User: The target is the FecR protein from Pseudomonas.

Target sequence: MQLNTDSAVNVDMGARAITLVRGEIALKVPGSVPLTINGPYGRIVVGRSEVCVRLNNSDCRVSVVSGTVQLYPLHGPVLALNAQQQVTLKQSGIGAVSVFDALLPGWRDDVLSAQNQPLGDFLRELGRYRPGLLRWEPALENLRVTGSFRLDNTDRVLSLLAASLPVEVQMRTRYWVTLAPRKNISTKNSA

Starting binder: SDYSEDDYFELLIRPPRTKNGKRKTLREKISDDVKLTIYRNKDGKWVVTTIRNGKTTKKIYDD

Here is the predicted structure of the unmutated complex.
């Protein structure tokens, strides 16, 4: 099992059960004897398969790398989710099945990828890989980020954002970082 | 030949920052009486609590 940052699990090997309390895991079960991942939006039964599971505040995303997993939602029938598929488990049940490309670099590769992503969403994710507080002014939420960013130096990621977007990074302390609109932009449009 | 992989629980922990970008791997033998609690504390360190045969051990992983 791999744990991403900002994650918490309880493992009971006697019950062959993992409770995902917070964050994100990857689990590979090579044998036919299954392990169960329990969460607030349902159960995931994993055998002869590999799965990524992300628990958010209001849902749980399940992405199958290889094999097939069985999903036991809070409402509706059991779903068999196959390799290169993903779905969201919600309080209301299972959402639509979509494509999951397991070959795209992700957190298991020490990479944070963005494709025309709102900066607020990107920074919310980046903050999970940093100690302390990462905050930003609401005006920045809808700026767009595209790229692949290595997670071994998140200060460099912030520097790259400040170089490519109209934002200023304010290192208030080592553990308190804020982003604001760039205040001292040189322009020809003086009053 | 791969039956020995079912005897071990391999745990890969990614700390938020590492000096070398290296990932930490824990390998625990699977046992019916083993319980693990794994979380990130307020200092950004990984805390692994293992209960094995009624004995509790605690390991803290730092950057």
């Amino acid at each position: 099992m791999q744990l991403n940052t900002d994650s918490a699990v309880n493992v009971d090997m006697g019950a062959r059960a993992i409770t995902l309390v917070r964050g994100e895991i990857a689990l590979k079960v090579p044998g036919s004897v299954p392990l169960t991942i329990n969460g607030p939006y349902g159960r995931i039964v994993v055998g002869r398969s590999e799965v990524c599971v992300r628990l958010n505040n209001s849902d749980c995303r399940v992405s199958v790398v290889s094999g097939t997993v069985q999903l036991y939602p809070l409402h509706g029938p059991v779903l068999a989710l196959n390799a290169q598929q993903q779905v969201t488990l919600k309080q209301s049940g299972i959402g639509a099945v979509s494509v999951f490309d397991a070959l795209l670099p992700g957190w298991r590769d020490d990479v944070l990828s963005a494709q025309n992503q709102p900066l607020g969403d990107f920074l919310r994710e980046l903050g999970r890989y940093r100690p302390g507080l990462l905050r930003w002014e609401p005006a920045l939420e809808n700026l767009r980020v595209t790229g692949s960013f290595r997670l071994d130096n998140t200060d460099r990621v912030l520097s790259l954002l400040a170089a490519s977007l109209p934002v200023e990074v304010q290192m208030r302390t080592r553990y308190w970082v804020t982003l604001a609109p760039r205040k001292n932009i040189s322009t020809k449009n003086s009053a | 030949s791969d039956y020995s992989e079912d005897d071990y629980f391999e745990l890969l922990i990614r700390p938020p920052r590492t000096k070398n970008g290296k990932r930490k791997t824990l390998r625990e033998k699977i046992s019916d009486d083993v319980k693990l609690t794994i979380y990130r504390n307020k200092d950004g360190k990984w805390v692994v609590t293992t209960i094995r045969n009624g004995k509790t051990t605690k390991k803290i992983y730092d950057d």

Advisor: All structures and binding effects here are computed predictions, not measurements.

User: Would L12→K with L36→I tighten or loosen the binder's grip on the target?

Advisor: Tighten it, by prediction, so this becomes the template, the design that further changes build on. Both positions keep their backbone hydrogen bonds, 12 with target M1 and L3, and 36 with target V11. Binder F9 gains contact with target M13, while binder L11 moves from target L3 to M1. That repacking may help, but neither change can be credited alone.

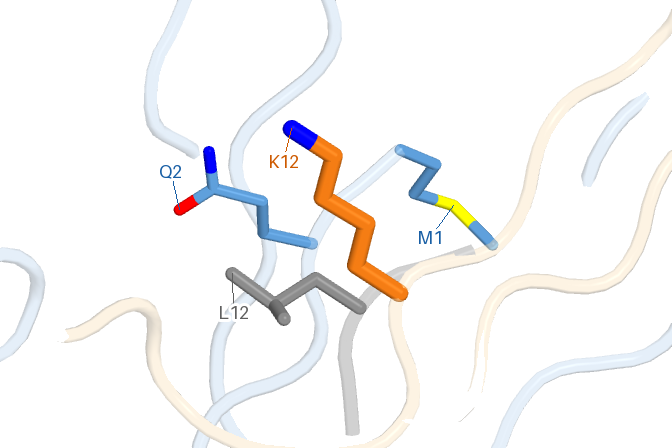
L12→K beside target M1 and Q2, with the old side chain gray, the new one orange and target residues blue. Each close-up shows one of several predicted models, with close polar atoms joined by dashes; the description keeps to bonds found in a majority of the models.

User: Is the variant with L11→E and P16→R a poorer binder than the template?

Advisor: Yes, far poorer in the prediction. Binder L11 rests against target M1 and binder P16 grazes target D110, but the variant cannot be placed reliably. Putting a charge beside methionine may be costly, though losing proline's rigidity could also matter.

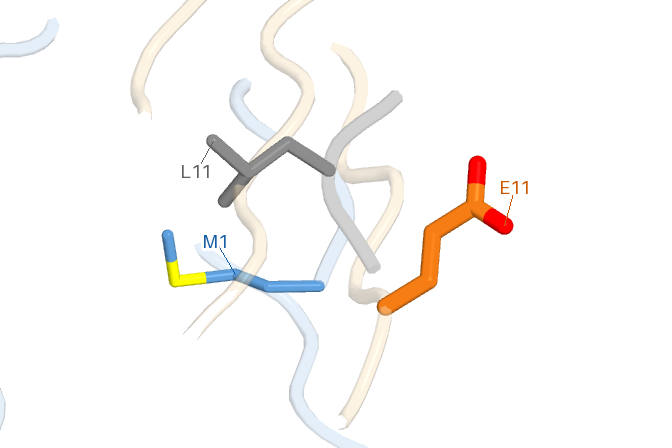
L11→E near target M1, with the variant laid onto the template's pose.

User: Predict the direction in which S4→Y shifts affinity.

Advisor: Downward; predicted affinity drops. Neither side chain at this loop position holds a steady contact, yet the binder shifts, separating its F9 from target M13 and its W46 from target L3. The contacts do not explain why it moves.

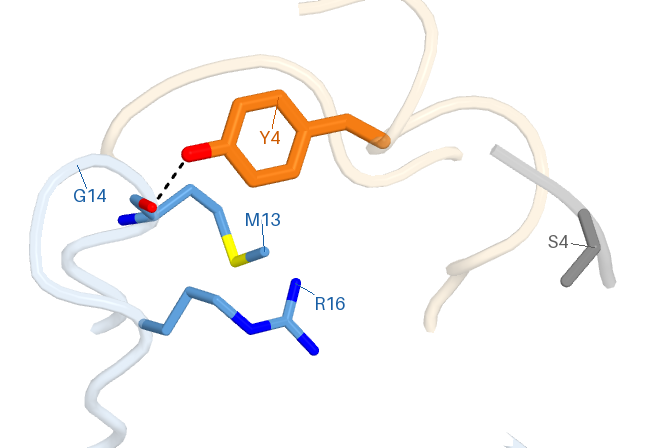
S4→Y with target M13, G14 and R16, the old binder laid onto the new pose.

User: Does combining S4→Y, I36→L and W46→F tend to improve or spoil binding?

Advisor: It improves predicted binding greatly, and this becomes the template. Binder L36 keeps its hold on target V11 and also reaches M13. The bulky W46 lies against target L3, N4 and S7, whereas F46 only brushes L3. Y4 still has no steady partner. A smaller ring may let the binder sit better, but the trial does not separate the changes.

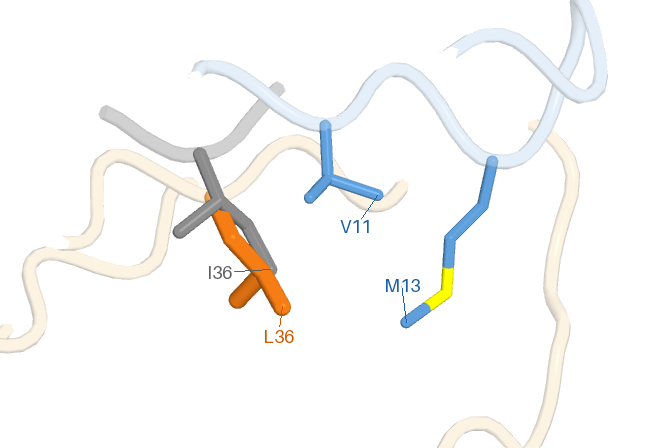
I36→L beside target V11 and M13.

User: In what direction, if any, would D6→F, L11→F and R40→K move binding?

Advisor: Sharply downward, as modelled. Binder K40 keeps the backbone pairing with target D6 and S7, but loses arginine's packing and hydrogen bond with target L3. F11 only skims target M1, and position 6 remains peripheral. Binder R23 also loses its salt bridge to target D110. Lysine may be a poor substitute for arginine's broad hydrogen-bonding tip, though the other changes could share the blame.

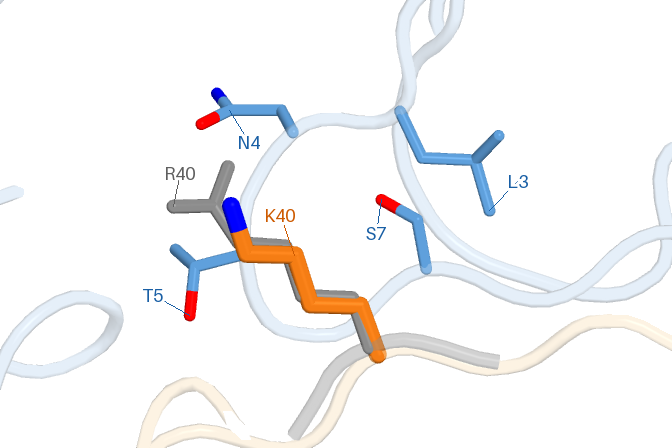
R40→K among target L3, N4, T5 and S7.

User: Is K12→L an improvement or a regression?

Advisor: A predicted improvement, and it enters the template. Both residues pair with the backbone of target M1 and lie against Q2, and binder R23 loses its salt bridge here too, so the contacts do not explain the gain. It does suggest that lysine is not what helps in the first trial.

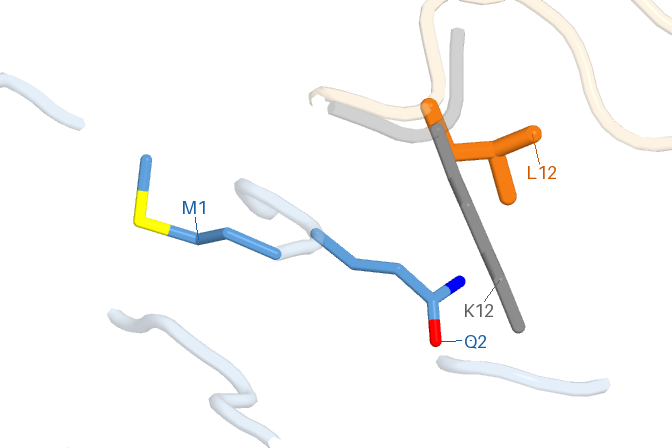
K12→L beside target M1 and Q2.

User: Would L11→V with D43→K tighten or loosen the grip?

Advisor: Neither, the prediction suggests, so the template stays. The shorter V11 touches target M1 more lightly, and K43 just reaches target P131. Binder K42 gains a hydrogen bond to target G127 while contacts with target T5 are lost, perhaps an even trade.

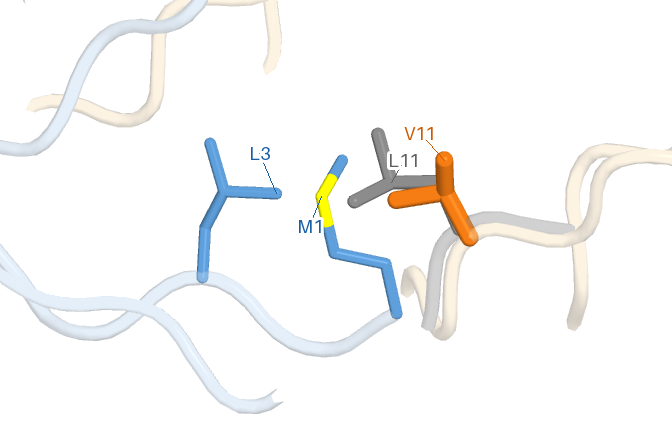
L11→V near target M1 and L3.

User: Is the variant with Y4→D and F46→W a poorer binder?

Advisor: Yes, it is predicted to be much poorer. D4 loses tyrosine's light touch on target P30, and W46 lies on target N4, T5 and S7 instead of L3. The binder shifts, and its R40 loses its hold on target L3 and T5. This fits the idea that tryptophan crowds the site, although position 4 may contribute.

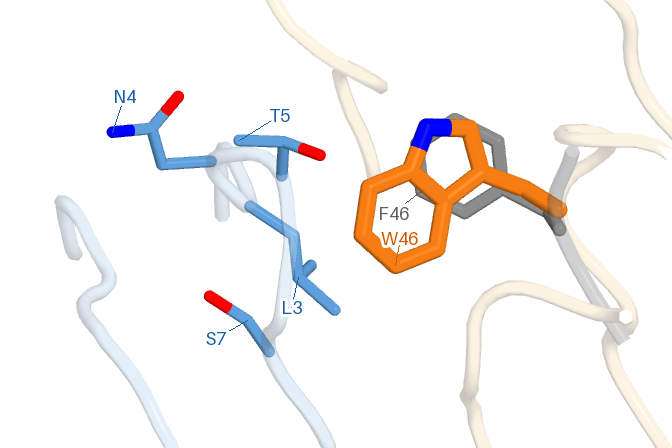
F46→W among target L3, N4, T5 and S7.

User: Which way do N41→D and K42→R shift affinity?

Advisor: Neither way; computed affinity is about unchanged. Position 41 keeps its backbone hydrogen bond to target T5. R42 lies against target D6 and R128 as lysine does, adding hydrogen bonds to the backbone of target R130 and G132 without evident benefit. Neither change is kept.

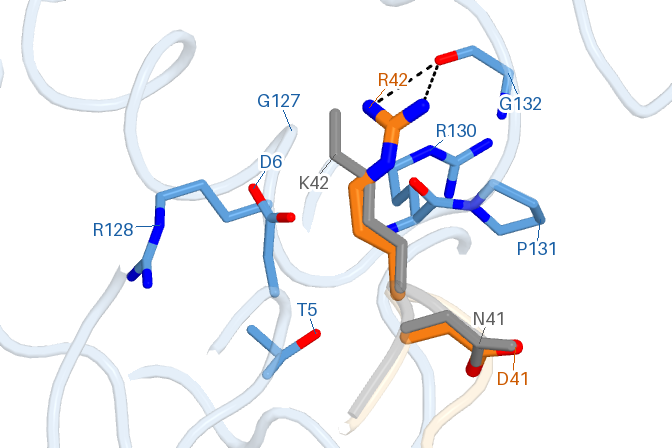
K42→R and N41→D with target T5, D6, R128, R130 and G132.

User: Does N41→L tend to improve or spoil binding?

Advisor: It seems to do neither in the prediction, and is set aside. The bond to target T5 comes from the binder's backbone, which probably explains why asparagine, aspartate and leucine all serve.

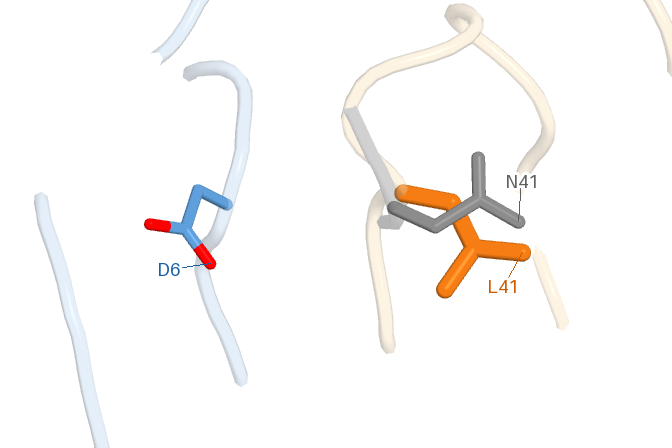
N41→L near target D6.

User: In what direction, if any, would D32→P move binding?

Advisor: Predicted binding stays put, as does the template. Either residue only grazes target G14, and the loop appears to tolerate proline's restricted backbone.

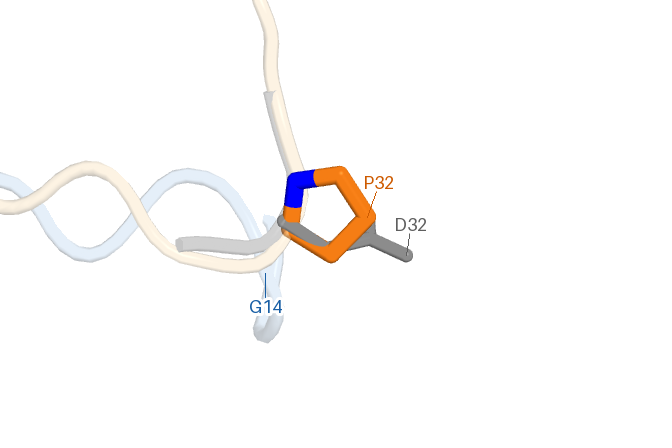
D32→P near target G14.

User: Is S31→Y an improvement or a regression?

Advisor: A large predicted regression. Binder S31 sits lightly against target M13 and G14, while Y31 finds no lasting contact and the binder docks differently. The original arrangement may lack room for a ring in this loop.

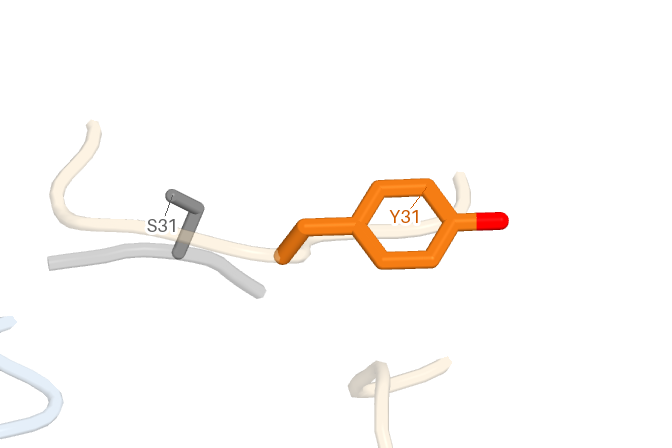
S31→Y, with the old binder laid onto the new pose.

User: Would K35→T with R40→T tighten or loosen the grip?

Advisor: Loosen it considerably, as computed. T35 still touches target D12 but has no charge to keep lysine's salt bridge. T40 retains contact with target L3 and bonds to nearby backbone, yet loses the hydrogen bond to L3 and the packing against target T5. Binder L36 also leaves target M13. Either long, positive side chain, or both, may be important.

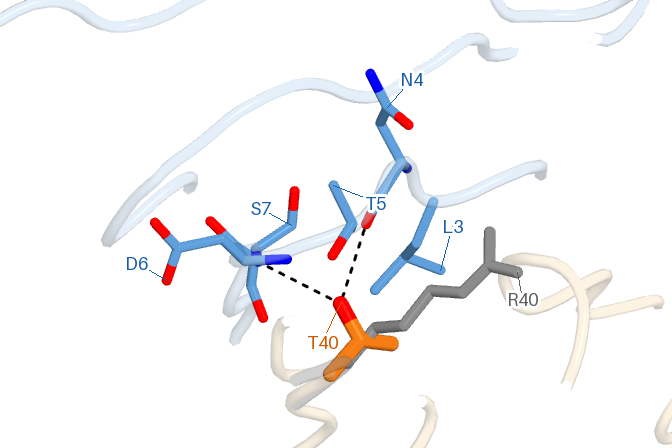
R40→T among target L3, N4, T5, D6 and S7.

User: Is the variant with Y4→R and R17→P a poorer binder?

Advisor: No, it is modelled as equivalent, and the template stands. R4 gives up a faint contact with target P30, while P17 removes a positive charge near target R150. The effects may be small or may cancel, but tyrosine at position 4 does not look essential.

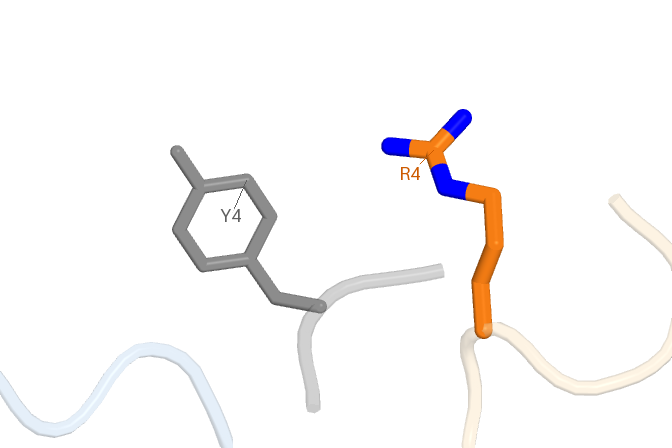
Y4→R, with the old binder laid onto the new pose.

User: Predict how E10→F and E28→L shift affinity.

Advisor: Downward; expected affinity falls steeply. Binder E10 pairs with the backbone of target M1, whereas F10 merely brushes target K28. Binder position 28 loses contact with target M13. The pose shifts, costing the salt bridge to target D12 and packing by binder L36 and I38. Extra hydrophobic surface apparently finds no useful partner here.

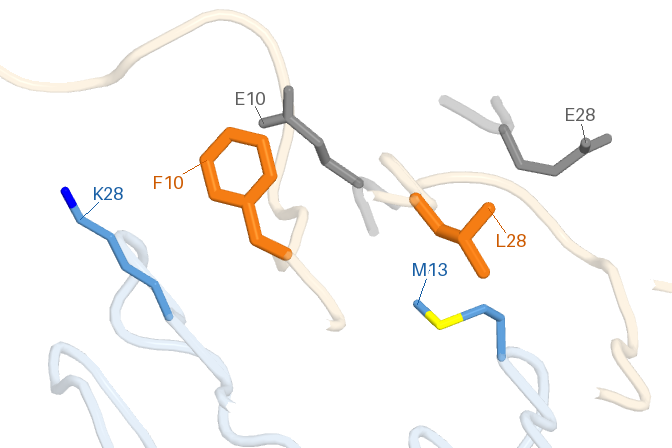
E10→F and E28→L with target M13 and K28.

User: Do Y39→N and K42→D tend to improve or spoil binding?

Advisor: They are predicted to spoil it badly. The binder adopts another pose, with position 39 trading light contacts along target D6 to A8 for a hydrogen bond to target R22. D42 loses lysine's contacts with target D6 and R128. Repulsion from D6 is plausible, since lysine and arginine both fit there, but the change is not isolated.

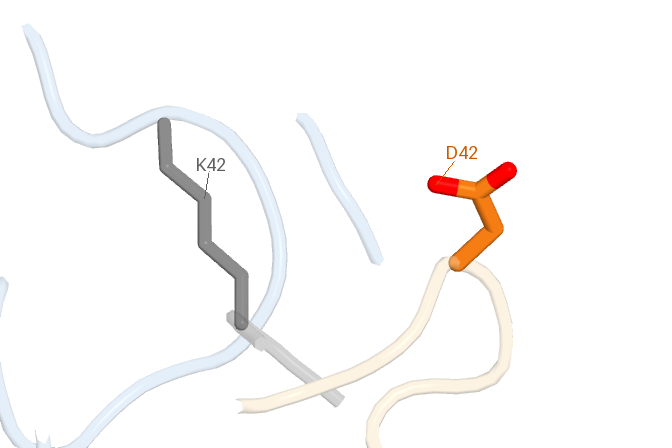
K42→D, with the old binder laid onto the new pose.

User: In what direction, if any, would E10→W and K29→F move binding?

Advisor: Far downward, by prediction. Position 10 loses its backbone bond to target M1, and position 29 its slight contact with target M13. As the binder shifts, its F9 and L36 stop packing against target V11, and its V34 unpairs from target M13. Both trials with an aromatic at position 10 fare badly, though each includes another change.

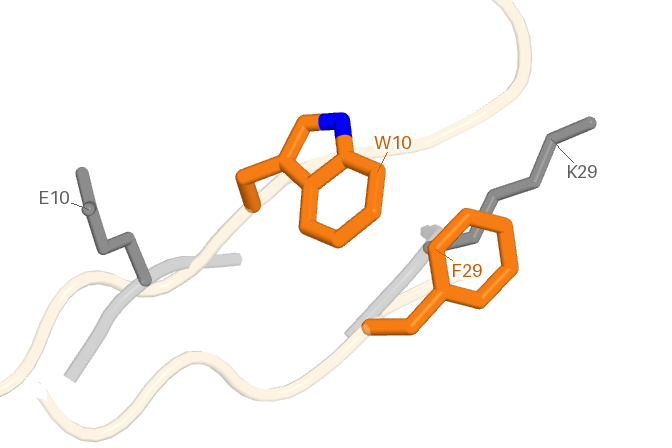
E10→W and K29→F, with the old binder laid onto the new pose.

User: Which design comes out best overall?

Advisor: The template left by K12→L: SDYYEDDYFELLIRPPRTKNGKRKTLREKISDDVKLTIYRNKDGKFVVTTIRNGKTTKKIYDD

It is predicted to bind far better than the start, with a confidently modelled interface, and differs only by S4→Y and W46→F. Since S4→Y alone is unfavorable in an earlier template, W46→F is the likelier contributor, though it is never tried alone.

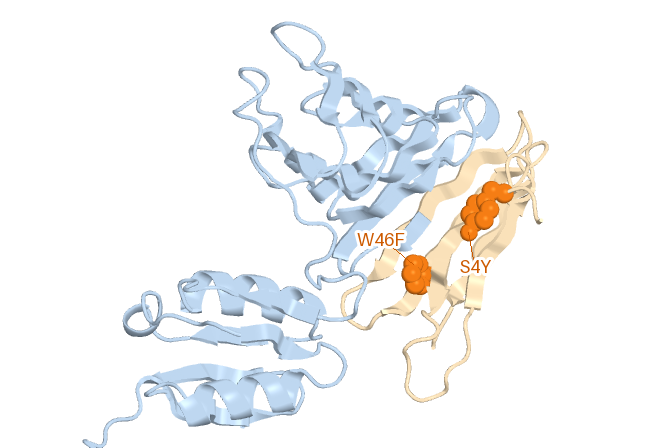
The final complex, with the target pale blue, the binder pale orange and the side chains changed by S4→Y and W46→F as orange spheres.

User: What does this target want from a binder?

Advisor: The predictions favor strands that pair backbone to backbone with the target: binder E10 and L12 with target M1, and binder V34, L36, I38 and R40 along target M13 to D6. Hydrophobic side chains at binder 9, 11, 30, 34, 36 and 38 cover target M1, L3, V9, V11 and M13. Leucine is preferred to lysine at 12, and probably phenylalanine to tryptophan at 46.

They also favor long, positive side chains: binder K35 against target D12, R40 reaching target L3, and lysine or arginine at 42 beside target D6. Binder positions 32 and 41 tolerate the substitutions tried.

They disfavor tyrosine at binder 31. Less certainly, because the evidence comes from combined changes, they disfavor aromatics at 10, acidic residues at 11 or 42, and shorter side chains at 35 and 40.